Scientist: The target is the heat shock protein HspQ, from Pseudomonadota.

Target sequence: MGTVTKITRAKFSVGELIHHRLFDYRGVIVDVDGKCQAPDDWYDQVARSRPPKDKPWYHVLVHGSSQSTYVAEQNLEPDPSSDPIDHPLL

Starting binder: NAVLNALKRLFSRLPGAKASASSKRIISEFEAELREALEEIGGGEQYEKRLEKIGEKDEEAAESIYKALVKYRKKGEPKAFVNFLFNFLFAQ

Predicted complex (target, then binder):
Amino acid sequence: MGTVTKITRAKFSVGELIHHRLFDYRGVIVDVDGKCQAPDDWYDQVARSRPPKDKPWYHVLVHGSSQSTYVAEQNLEPDPSSDPIDHPLL
Amino acid sequence: NAVLNALKRLFSRLPGAKASASSKRIISEFEAELREALEEIGGGEQYEKRLEKIGEKDEEAAESIYKALVKYRKKGEPKAFVNFLFNFLFAQ
């Protein structure tokens, strides 16, 4: 009866290559949250496009960098290139 | 350091002579600590590219970065400024 419905129709999966629409970089998804897990003060400071908090957010390894980042679903699209990702954790 | 130079150029474009002079002083007082923090994370060319775009078209973003520099210089937290900068330029 009182079933918790988790989920989640995330558009992207772990291992999928993506491109960031706003900041124009490529990356690979390494984890998915069903909704934003970042603190509200981070969101208020960082998320200028005000993407929905209640849709999936993704942990992404940034191509050509040693860093990873946290990205809302609306700001991602499939990677048009499909070339390998250059990141030290891969 | 290319990122520090890009920050100096970004702030020189802010309206008001006081903001330009203040930003030069703050960066000079914080420079060694910022350089060390920036060198630890690498990827400086990606930061420089994004900062130059902001300087050309996005005064509001430039002001936000300047306000963060002032805040974290007052706190003595150079790594927190660099973490802010990374998130501001790459996250969401």

Colleague: The structures and binding effects are all computed, not measured, so they could be mistaken.

Scientist: F90V in the binder: keep or toss, binding-wise?

Colleague: Toss; predicted binding worsens. F90, in the binder's last helix, rests against the target's Y25 and hydrogen-bonds to it through the backbone. With valine there is no reliable pose, perhaps because its short, branched side chain cannot reach across the tyrosine ring.

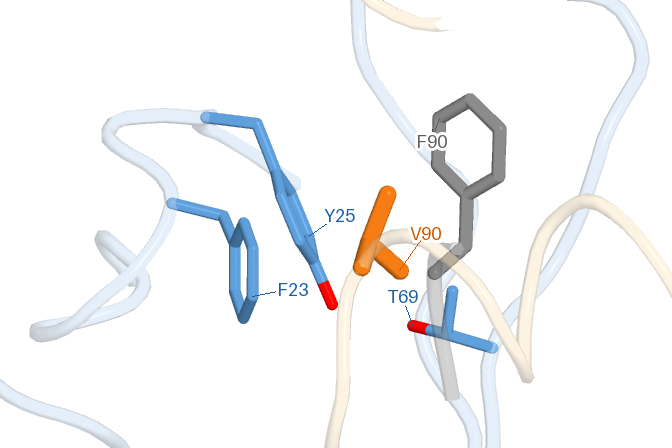
F90V beside target F23, Y25 and T69, with the old side chain gray, the new one orange and target residues blue. These views use one predicted model apiece and draw its polar contacts as dashes; the discussion ignores those that don't recur across predictions.

Scientist: Does E60W with F86H give the target a stronger partner than the baseline?

Colleague: No, a weaker one is predicted. Binder E60, in the fourth helix, forms a salt bridge with target R48, while F86, in the last helix, lies against target Q67, S68 and T69. Tryptophan removes the charge and histidine makes the ring more polar. The complex can no longer be placed with confidence, and either could be responsible.

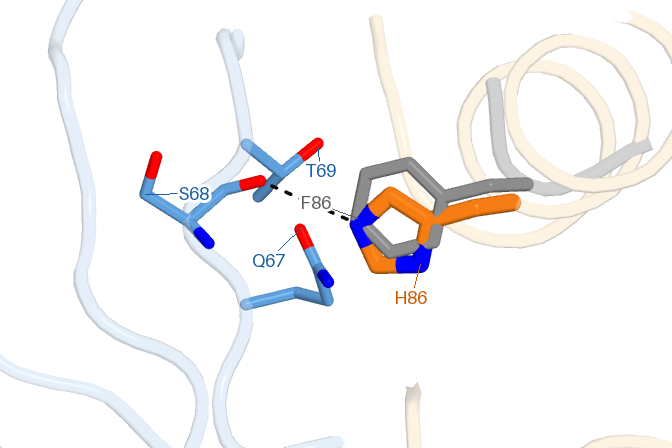
F86H with target Q67, S68 and T69.

Scientist: How would you describe the impact of Q46N with A61S?

Colleague: Negligible, by prediction, so the baseline stands. Q46, in the binder's third helix, hydrogen-bonds to the backbone of target H63 and G64, whereas the shorter asparagine only grazes Y25 and H63. Binder position 61 just brushes target R48 either way. A new backbone bond from binder G43 to target G64 may help offset the losses.

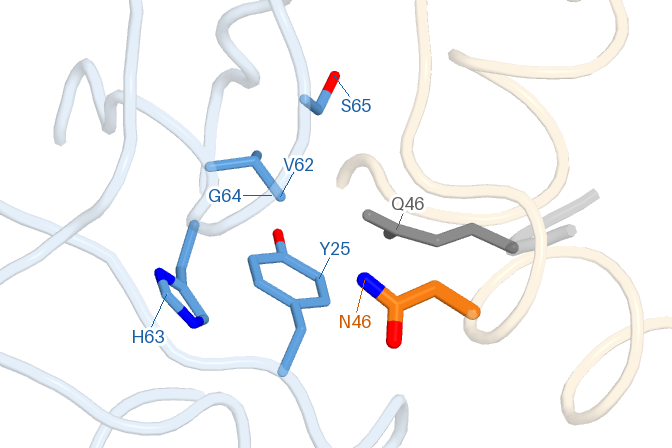
Q46N near target Y25 and V62 through S65.

Scientist: Were the binder to carry Q46L, how would it fare?

Colleague: Better, the prediction says, and it becomes the baseline. Leucine gives up glutamine's hydrogen bonds and settles against target G64, while binder K49 gains a salt bridge to target D24. Glycine leaves its backbone exposed, and a snug nonpolar contact there may be worth more than hydrogen bonds that compete with water.

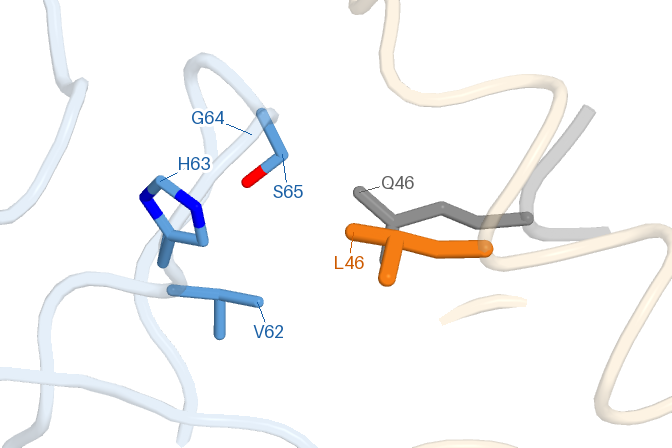
Q46L with target V62, H63, G64 and S65.

Scientist: Will the target be bound less tightly after F86Y and A91H?

Colleague: Yes, far less tightly in the prediction, with no dependable pose. Binder A91, in the C-terminal tail, sits against target W42 and makes a backbone bond to T69. Histidine adds considerable bulk there, and tyrosine adds a hydroxyl where F86 meets target Q67 through T69. Crowding at either site is plausible.

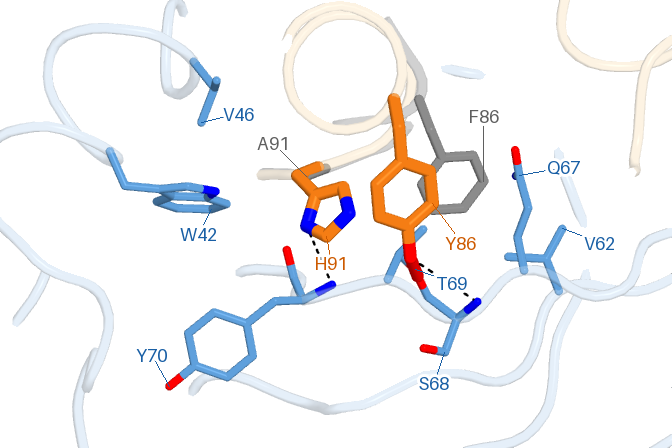
A91H and F86Y among target W42, V46, V62 and Q67 through Y70.

Scientist: What verdict would you give F84I with L89E?

Colleague: Unfavourable; computed binding goes down. Both lie in the binder's last helix. Isoleucine extends F84's contact with target Q45 to W42 and V46. Where L89 hardly reaches target F23, glutamate lies against F23, A47 and R48 and hydrogen-bonds to S49 and N75. But the binder shifts, and its K49 loses target D24. The new contacts apparently do not make up for the original fit.

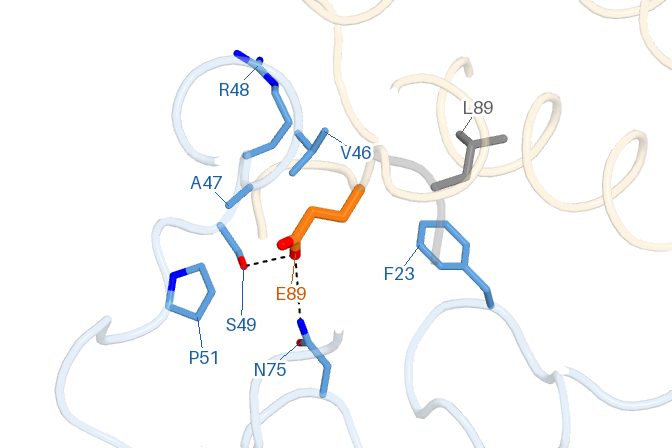
L89E near target F23, V46 through S49 and N75, with the old binder laid onto the new pose.

Scientist: Q92K: keep or toss?

Colleague: Toss; predicted binding worsens sharply. Q92, the binder's final residue, nestles against target F23 and A47. Its backbone bonds to target H20, N75 and Y70, and its side chain to S49 and the backbone of R48 and S49. Lysine yields no trustworthy pose. An amide both donates and accepts hydrogen bonds, whereas lysine only donates and brings a positive charge near R48.

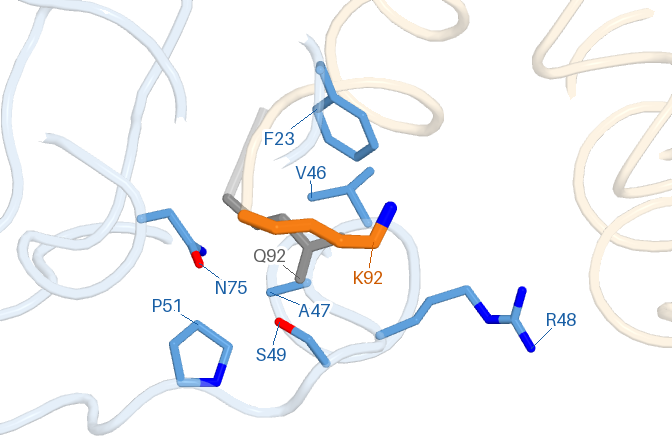
Q92K with target F23, V46 through S49, P51 and N75.

Scientist: Could you check whether L46F with D58A makes a stronger partner?

Colleague: It makes a much weaker one, as modelled. Phenylalanine touches target H63 as well as G64, but alanine removes the salt bridge from binder loop residue D58 to target R48. The binder's E60 loses its bridge too, and its R50 ends up near R48, positive against positive. I suspect the lost charge pairing, though the larger ring may contribute.

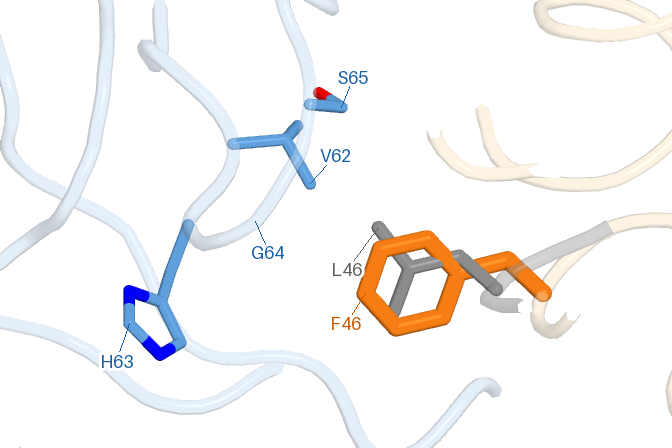
L46F beside target V62 through S65.

Scientist: What is the impact of F90L?

Colleague: Most likely negligible for predicted binding, and the baseline is unchanged. Leucine keeps both the packing and the backbone bond with target Y25. Given the valine result, this position seems to need nonpolar reach more than an aromatic ring.

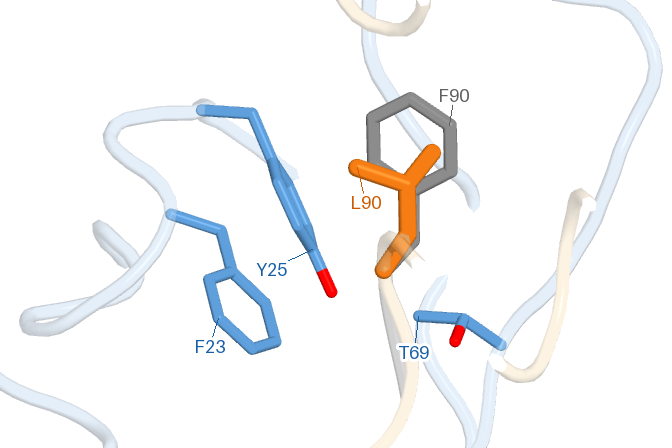
F90L with target F23, Y25 and T69.

Scientist: How would the binder fare with F86H alone?

Colleague: Likely on par with the baseline in computed binding, so F86 stays. Histidine still leans on target Q67 and trades packing on S68 and T69 for a hydrogen bond to the S68 backbone. That points toward E60W as the trouble in the earlier pair, although the baseline has since changed.

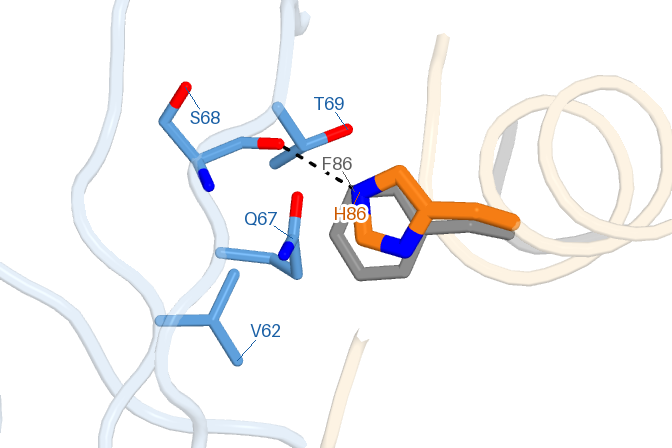
F86H near target V62, Q67, S68 and T69.

Scientist: Will E60L with F90S loosen the hold on the target?

Colleague: Yes, it is predicted to loosen greatly. Leucine cannot replace E60's salt bridge to target R48 and makes no lasting contact. Serine touches target F23 but loses F90's hold on Y25. A charge pair and a nonpolar contact vanish together, so their costs cannot be separated.

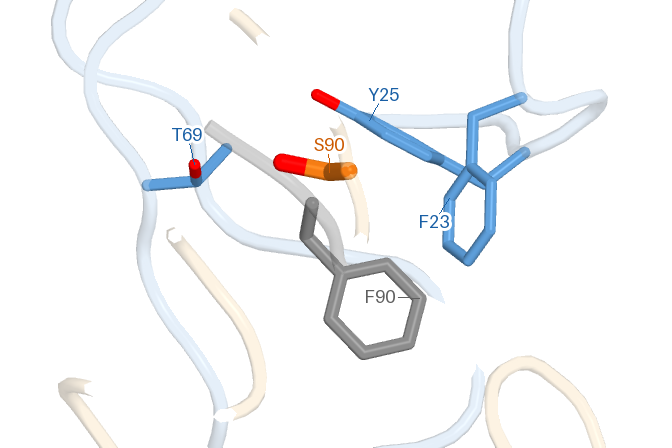
F90S beside target F23, Y25 and T69.

Scientist: Your verdict on I41Q with A91S?

Colleague: Favourable; predicted binding goes up, and both join the baseline. Glutamine, in the binder's second helix, keeps isoleucine's packing on target Q67 and a backbone bond to S66. Serine stays against target W42, adds packing on Y70 and hydrogen-bonds to its backbone. Elsewhere, binder N83 bonds to target Q67 and G43 to G64, while K49 loses D24. A small hydroxyl seems to suit position 91, but neither substitution is tested alone.

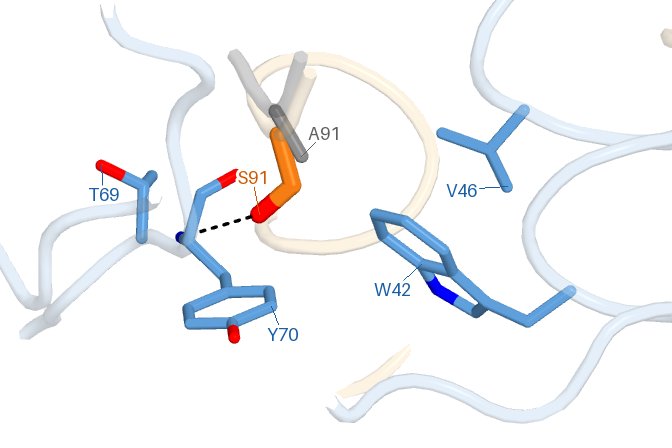
A91S with target W42, V46, T69 and Y70.

Scientist: G43S with L46R: keep or toss?

Colleague: Toss; modelled binding worsens. Binder loop residue G43 pairs its backbone with target G64, and serine loses that bond. L46, which in this baseline rests on target Y25, becomes an arginine bonded to the H63 backbone. Binder Q41 also loses its backbone pairing with target S66. The loop may need glycine's flexibility, or Y25 a nonpolar neighbour.

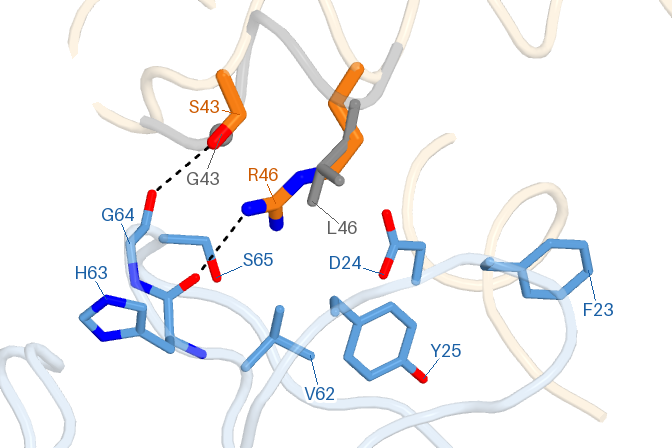
L46R and G43S near target F23 through Y25 and V62 through S65.

Scientist: Does E60R with Q92K give the target a stronger partner?

Colleague: No, the prediction is for a far weaker one. Arginine replaces E60's salt bridge with a like charge that scarcely meets target R48. Lysine keeps the backbone bonds and the packing on target F23 and A47, but loses glutamine's hydrogen bonds to R48 and S49. Q92K is very costly alone, so E60R's share is unclear.

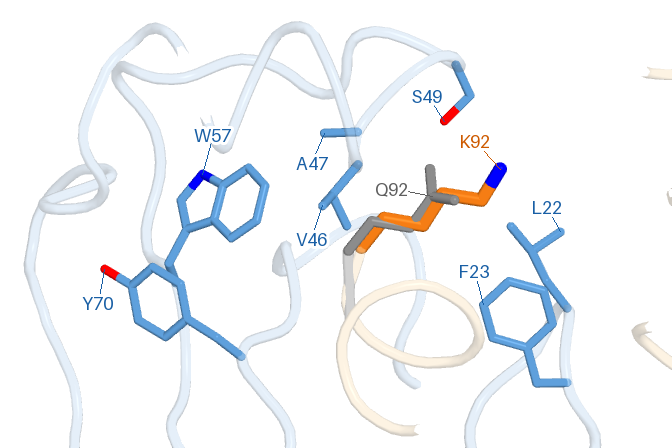
Q92K among target L22, F23, V46, A47, S49, W57 and Y70.

Scientist: How would you describe the impact of K57E with A68M?

Colleague: Positive, according to the prediction, and both are carried forward. Binder positions 57 and 68, in the third and fourth helices, have no persistent contact with the target before or after. The contacts do not explain this gain.

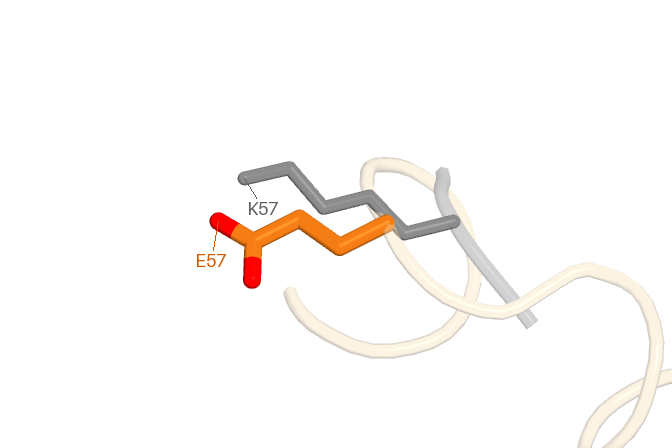
K57E, with no target residue close enough to be drawn.

Scientist: Were the binder to carry A61G, how would it fare?

Colleague: Likely worse in predicted binding, so alanine stays. Both residues only skim target R48, leaving the contacts uninformative. Glycine may destabilise the fourth helix, which holds binder E60 toward R48.

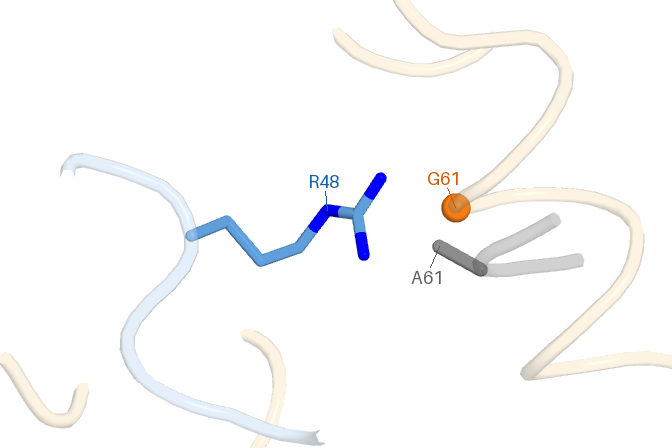
A61G beside target R48.

Scientist: Which design is best overall?

Colleague: The one with I41Q, Q46L, K57E, A68M and A91S. It is predicted to bind far better than the start, with a confidently modelled interface.

Final binder: NAVLNALKRLFSRLPGAKASASSKRIISEFEAELREALEEQGGGELYEKRLEKIGEEDEEAAESIYKMLVKYRKKGEPKAFVNFLFNFLFSQ

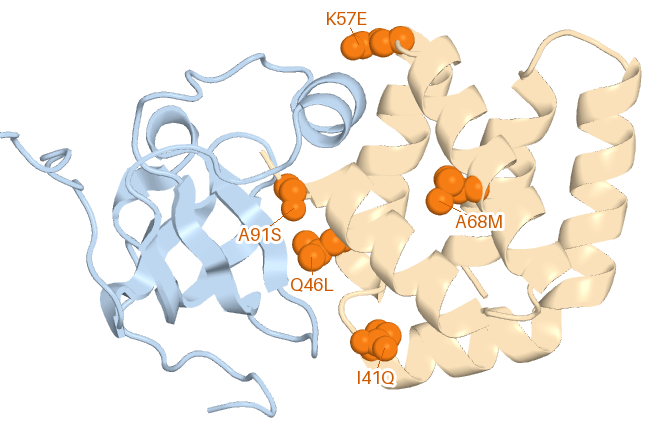
The final complex, with the target pale blue, the binder pale orange and side chains that differ from the start as orange spheres.

Scientist: What does this target want from a binder?

Colleague: The predictions favor glutamine at binder position 92, hydrogen-bonded into the target's loop around R48 and S49, with a small residue such as serine at 91 against target W42 and Y70. They favor phenylalanine or leucine at 90 and leucine at 46, both on target Y25, and phenylalanine or histidine at 86 against target Q67. The binder's acidic D58 and E60 pair with target R48, and the backbones of its Q41 and G43 with target S66 and G64.

They disfavor lysine at 92, a short side chain at 90 and glycine at 61. Removing either acid, enlarging 91 or replacing G43 also looks risky, though that evidence comes only from paired substitutions.